Substitutions in a nanobody designed against a NifU family protein

The target, a NifU family protein or one domain of it: MDEVSVAAAVEELRRPLRADGADLVLVRADPRTALVELRLELDGVGCAECILPPERLAEVVADVLRRGIPQEFELVLHDPRIPPA

The starting nanobody: QVQLQESGGGLVQAGGSLRLSCAASGQTSSINSMGWFRQAPGKEREFVALIFLRSGTTYYADSVQGRFTISRDNAETTVYLQMNSLKPEDTAVYYCAARLPITLNNGGGFAYWGQGTQVTVSS

The predicted pose of the binder on its target:
């Protein structure tokens, strides 16, 4: 897993999210365990229903990342809309 | 739901070899990768090895690279850890873990864990 490719793919996701007042933070890209860990930020969102539900958003995020990252990886997405256990 | 069962732990002399197995059962088609972690007394759990089940791509911690080999048997959803040239520093409880392609709000990413198997390497 290549950290430059990860950063570029995450930046592609950030543009449309920022247009809705959201953002996506790269928490870590761990090449040793092939993990991409992201956090969704919703502090600036004016239209909460404009943001896909958590499961659908995670699928879209994963699809975009897979197109931009040639190596295998697994995605962790932290979504603040999911209540704590 | 997935259950993981480790086996193959034991006592071995330094320089020796040991092979661990981890069998997955339940809804195993959802698993994308499986791996091994270990935890020595008084230390934090650390990554050892990972294999992606479909591609066979492997990853290793630097401390075990060249000595340990992870492998898979996808017909049984089982992974193995062949441990060669064992050192006393390898003494730990070894845990099998399984990861899904996408995880929400789980900081480690590994959704399923085994109970652990003890490996003790005597000097």

The site combined a target strand (Glu74 to His78), a helical face (Pro54 to Ala62) and loop residues including Thr33 and Glu72. The nanobody's third binding loop, CDR3, paired with the strand and reached the helix, while CDR1 and CDR2 lay near Glu72 and Glu74. Nanobody numbering is sequential along the chain.

All structures and binding effects here were predicted by computation, not measured. Each trial substituted nanobody residues in the baseline, the best design up to that point.

Trial 1. Ser55 to Asn in CDR2 accompanied Thr103 to Ile in CDR3. The serine had hydrogen-bonded to target Glu72, and the threonine's backbone to Leu75 and Leu77. The pair ranked far worse. The nanobody could not be placed reliably, so contacts offered no explanation.

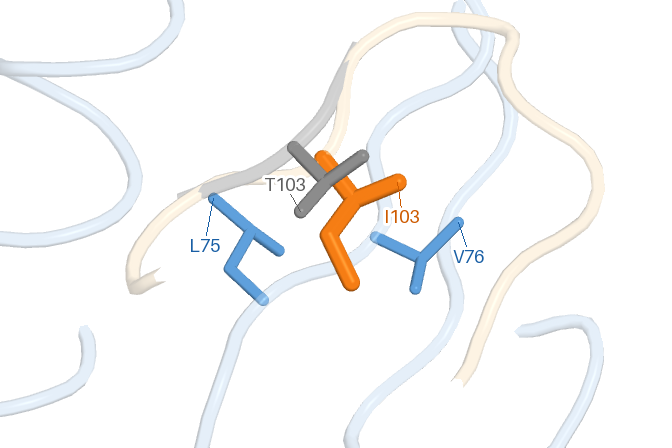
Thr103 to Ile near target Leu75 and Val76, with the old side chain gray, the new one orange and target residues blue. These views use one predicted model apiece and draw its polar contacts as dashes; the text counts only contacts that most of the models share.

Trial 2. Asn106 to His changed a CDR3 residue that only grazed target Val76 and His78. Predicted affinity decreased. Histidine stayed just as peripheral, leaving the cause unclear.

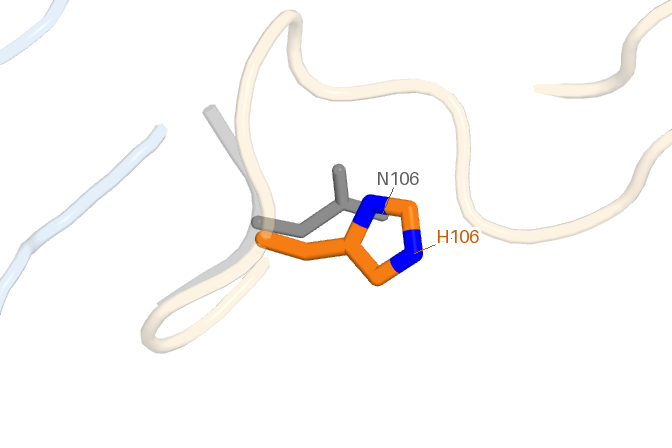
Asn106 to His, with no target residue close enough to draw.

Trial 3. Asn105 to His replaced a CDR3 residue that hydrogen-bonded to the target backbone at Leu77 and Asp79 and rested against His78 and Ile82. This was predicted to destabilize the complex greatly. Histidine made backbone bonds to Leu77 and Asp79 but lost the packing; its ring may have fitted poorly where a compact amide had sat.

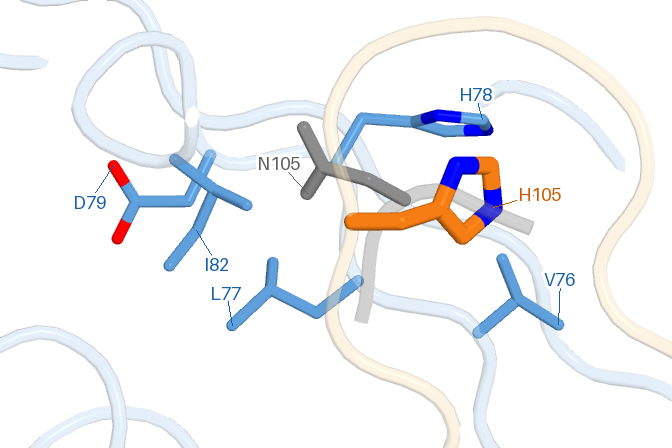
Asn105 to His near target Leu77, His78, Asp79 and Ile82.

Trial 4. Gly107 to Pro altered a CDR3 position in faint contact with target Glu37 and His78. The design ranked better and became the baseline. Proline lay against His78, and its ring probably also restrained the loop where glycine had left it flexible.

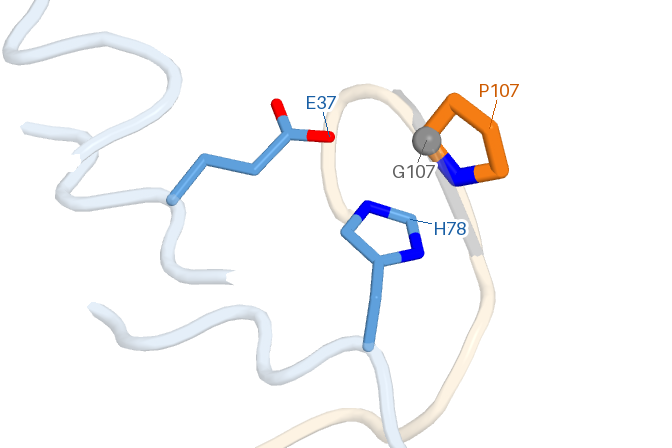
Gly107 to Pro near target Glu37 and His78.

Trial 5. Thr57 to Asp in CDR2 came with Asn106 to Met. The threonine had hydrogen-bonded to target Glu72, while the asparagine skimmed Val76 and His78. The predicted effect was negative. Methionine added no real contact, and aspartate put a negative charge beside Glu72, a plausible source of repulsion.

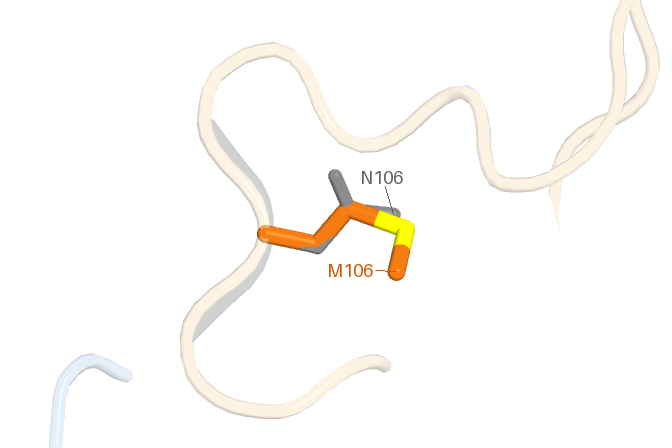
Asn106 to Met, with no target residue within drawing range.

Trial 6. Leu104 to Phe and Asn106 to Ile were combined in CDR3. The leucine had nestled among target Pro54, Glu55, Leu77 and Ile82; the asparagine was peripheral. Predicted affinity increased, and both substitutions joined the baseline. Phenylalanine kept those neighbors and reached Ala58, perhaps filling this largely nonpolar pocket better, while isoleucine stayed marginal. Nanobody Ile102 gained contact with Leu75 and Gly108 bonded to Glu37, although Asn105 lost its packing. Neither substitution could be credited alone.

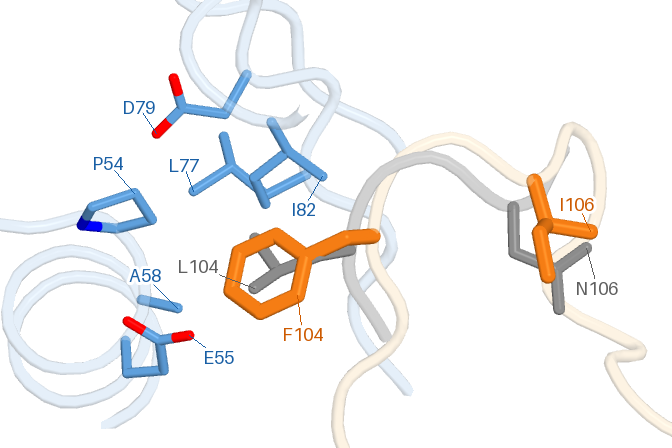
Leu104 to Phe and Asn106 to Ile, with target Pro54, Glu55, Ala58, Leu77 and Ile82.

Trial 7. Ser33 to Lys in CDR1 was paired with Leu50 to Thr in CDR2. The serine had hydrogen-bonded to target Glu74, and the leucine had leaned on Thr33. This ranked far worse, with no trustworthy binding arrangement. Lysine may have been too long, or threonine too small and polar.

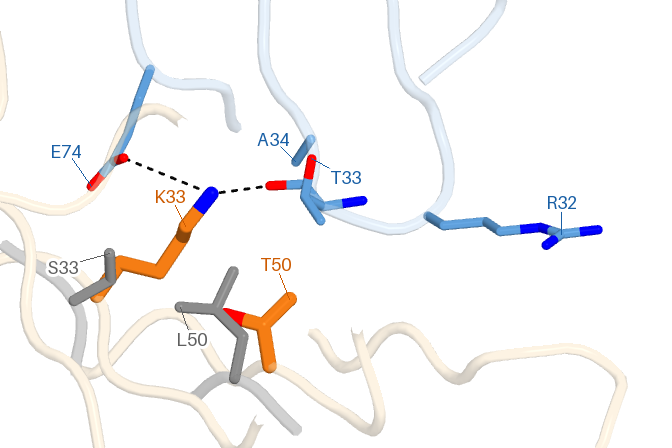
Ser33 to Lys and Leu50 to Thr near target Thr33 and Glu74.

Trial 8. Ser55 to Ala and Tyr59 to Asn changed CDR2, where the serine bonded to target Glu72 and the tyrosine covered Arg32 and Ala34. Predicted affinity was essentially unchanged, and the baseline stood. Alanine merely touched Glu72, and nanobody Thr57 lost its bond there too. Asparagine bonded to the backbone of Pro31 and Arg32, and framework Phe47 reached Arg32, possibly offsetting the losses.

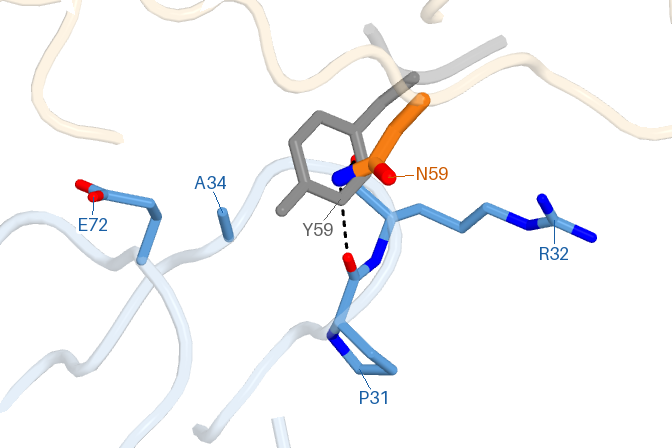
Tyr59 to Asn near target Pro31, Arg32 and Ala34.

Trial 9. Tyr59 to Arg and Phe104 to Arg replaced aromatic rings, one against target Arg32 and Ala34, the other in the pocket between helix and strand. The pair was predicted to destabilize the complex. Arg59 traded its packing for a bond to the Pro31 backbone, and Arg104 lost Pro54 and Leu77. A charged group probably suited that pocket poorly, though either substitution could have contributed.

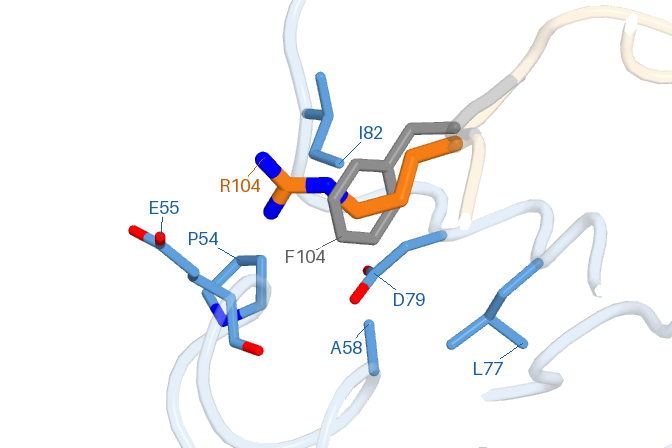
Phe104 to Arg among target Pro54, Glu55, Ala58, Leu77 and Ile82.

Trial 10. Phe52 to Met in CDR2 came with Leu100 to Arg in CDR3. The phenylalanine had contacted target Ala34, Glu72, Phe73 and Glu74, while the leucine only brushed Glu74. The predicted effect was positive, and both were carried forward. Methionine kept all but Phe73, arginine formed no salt bridge, and nanobody Asn32, Ser33 and Thr57 each lost an interaction. Contacts did not explain the gain, though longer-range attraction between arginine and the acidic surface was conceivable.

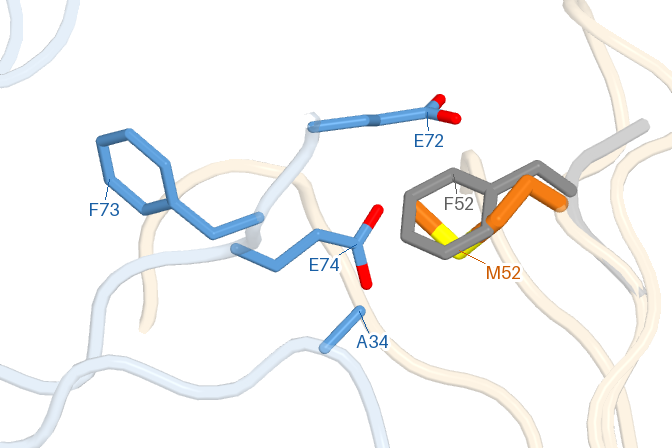
Phe52 to Met near target Ala34, Glu72, Phe73 and Glu74.

Trial 11. Thr103 to Tyr changed the residue whose backbone paired with target Leu75 and Leu77. Predicted affinity decreased sharply. The pairing survived, and only the contact between nanobody Met52 and target Ala34 disappeared, which hardly explained so large a drop. Together with trial 1, this suggested a preference for the small, polar, strand-favoring threonine.

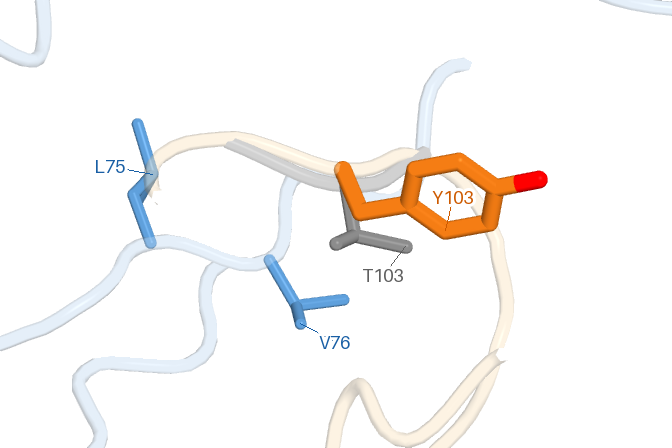
Thr103 to Tyr beside target Leu75 and Val76.

Trial 12. Ser55 to Lys and Phe104 to Trp altered a hydrogen-bond partner of target Glu72 and the occupant of the pocket. The design ranked worse. Lysine touched Glu72 without forming a salt bridge. Tryptophan retained only Ala58 and Ile82, so it may have been too bulky to settle in, although it was not tested alone.

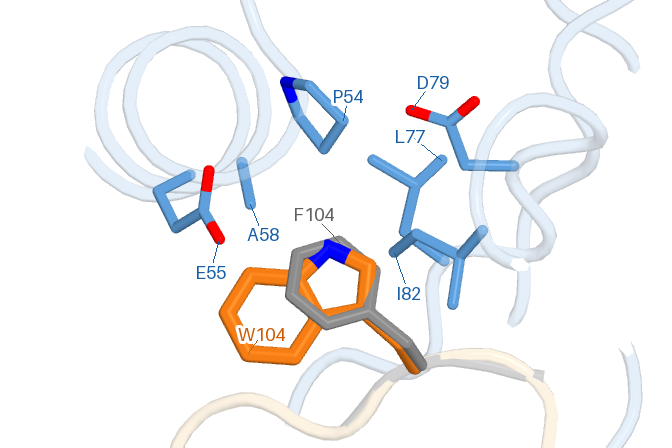
Phe104 to Trp among target Pro54, Glu55, Ala58, Leu77 and Ile82.

Trial 13. Leu50 to Ile accompanied Ile102 to Met. The leucine had rested on target Thr33, and the CDR3 isoleucine on Ala58, Ala62 and Leu75. The predicted effect was negative. Ile50 drew back from Thr33, and Met102 exchanged Ala62 for Leu77. Both stayed hydrophobic, suggesting that shape mattered at one or both positions.

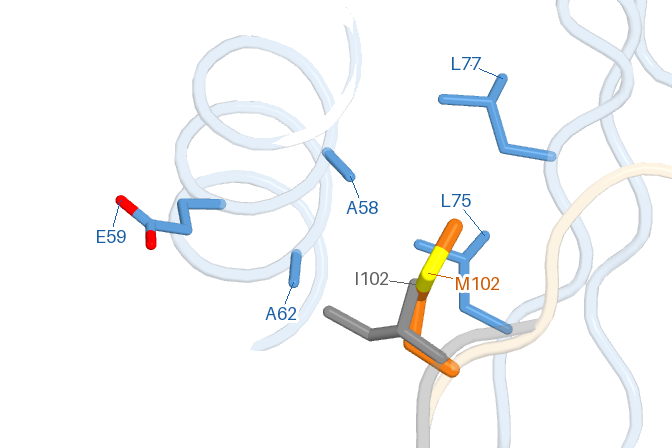
Ile102 to Met near target Ala58, Ala62, Leu75 and Leu77.

Trial 14. Phe104 to Gly removed the side chain lying among target Pro54, Glu55, Ala58, Leu77 and Ile82. It was predicted to destabilize the complex severely. Glycine made only a backbone bond to His78, the nanobody shifted, and its Pro101 lost backbone pairing with Leu75. The ring had apparently anchored the loop.

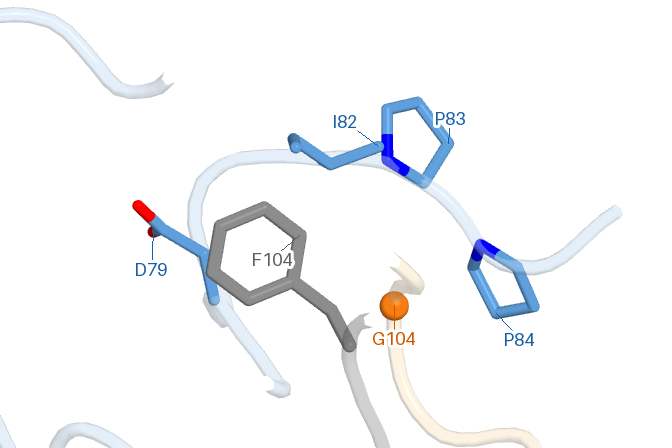
Phe104 to Gly near target Asp79, Ile82, Pro83 and Pro84, with the old nanobody superimposed on the new pose.

Trial 15. Met52 to Arg was combined with Pro107 to Ser. The methionine had contacted target Ala34, Glu72 and Glu74, and the proline His78. Predicted affinity decreased. Arginine formed salt bridges with Glu72 and Glu74, and serine bonded to Arg28 and Glu37, but the packing against Ala34 and His78 was gone. Polar bonds, which compete with water, may not have repaid those losses or a looser loop.

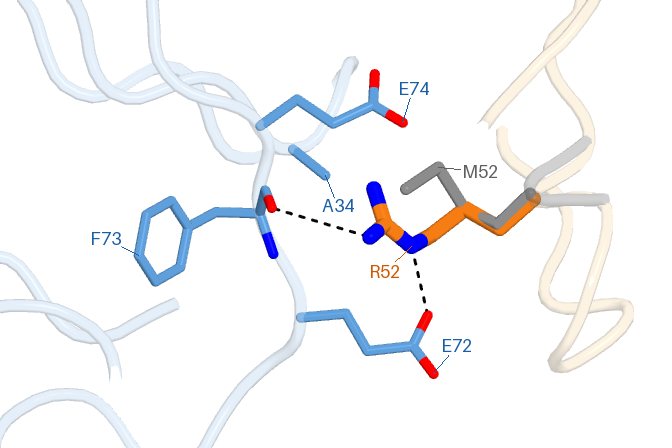
Met52 to Arg near target Ala34, Glu72 and Glu74.

Trial 16. Ser55 to His alone replaced the hydroxyl bonded to target Glu72. The design ranked about the same and was not adopted. Histidine lay against Glu72 instead, and nanobody Asn32 and Ser33 regained interactions with Glu74. As in trial 8, the serine's bond seemed dispensable.

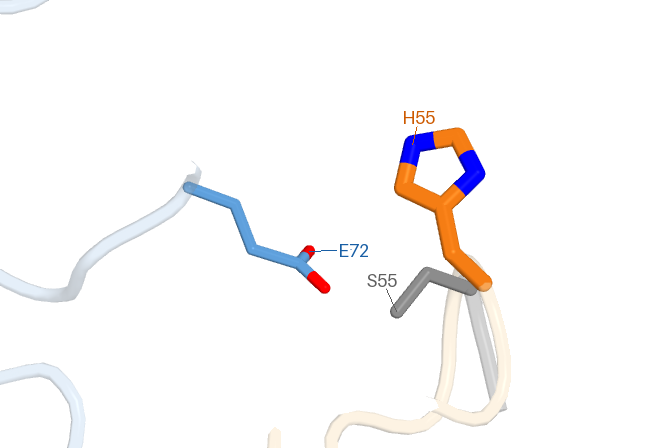
Ser55 to His beside target Glu72.

Trial 17. Gly109 to Arg added a long side chain where CDR3 only skimmed target Val76. The predicted effect was strongly negative. Arginine contacted Leu35 and formed a salt bridge with Glu37, but approached the like-charged Arg28. Nanobody Pro107 lost His78 and Gly108 lost its bond to Glu37, so repulsion and crowding probably disturbed the loop.

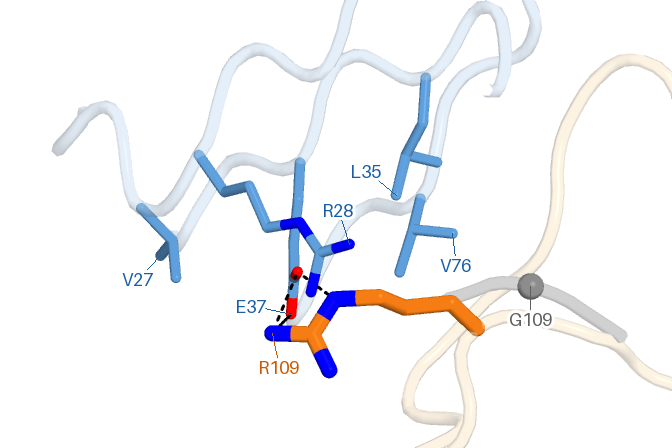
Gly109 to Arg near target Arg28, Leu35, Glu37 and Val76.

The best design came from trial 10 and carried Phe52 to Met, Leu100 to Arg, Leu104 to Phe, Asn106 to Ile and Gly107 to Pro. It ranked far better than the start, with a confidently predicted interface.

The final nanobody: QVQLQESGGGLVQAGGSLRLSCAASGQTSSINSMGWFRQAPGKEREFVALIMLRSGTTYYADSVQGRFTISRDNAETTVYLQMNSLKPEDTAVYYCAARRPITFNIPGGFAYWGQGTQVTVSS

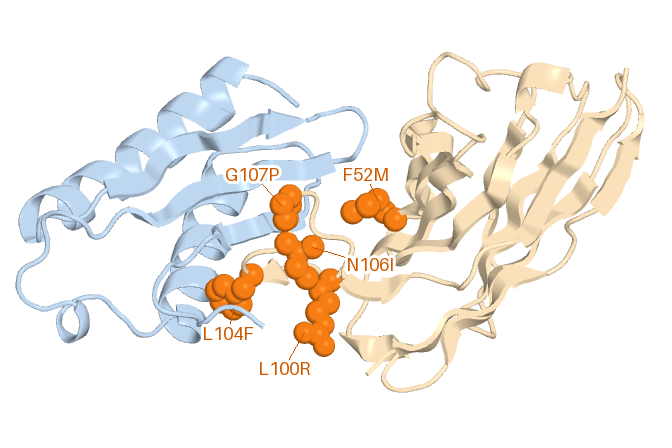
The final complex, with the target pale blue, the nanobody pale orange and side chains that differ from the start as orange spheres.

For this target, the predictions favored a CDR3 that paired with the target backbone at Leu75 and Leu77 through Pro101, Thr103 and Asn105. They favored hydrophobic side chains of fitting shape alongside: Ile102 against the helix, Phe104 in the pocket, and Pro107 against target His78. Target Glu74 was held by nanobody Asn32, Ser33 and Arg99, with Leu50 and Met52 covering target Thr33 and Ala34. Position 55 tolerated some variation, while the contributions of Arg100 and Ile106 remained unresolved.

The predictions argued against rings at nanobody positions 103 and 105, an emptied pocket at 104 and arginine at 109. Less certainly, because they were tested in pairs, they disfavored charge or excess bulk at 104 and an acid facing target Glu72. New salt bridges did not rescue designs that gave up existing packing.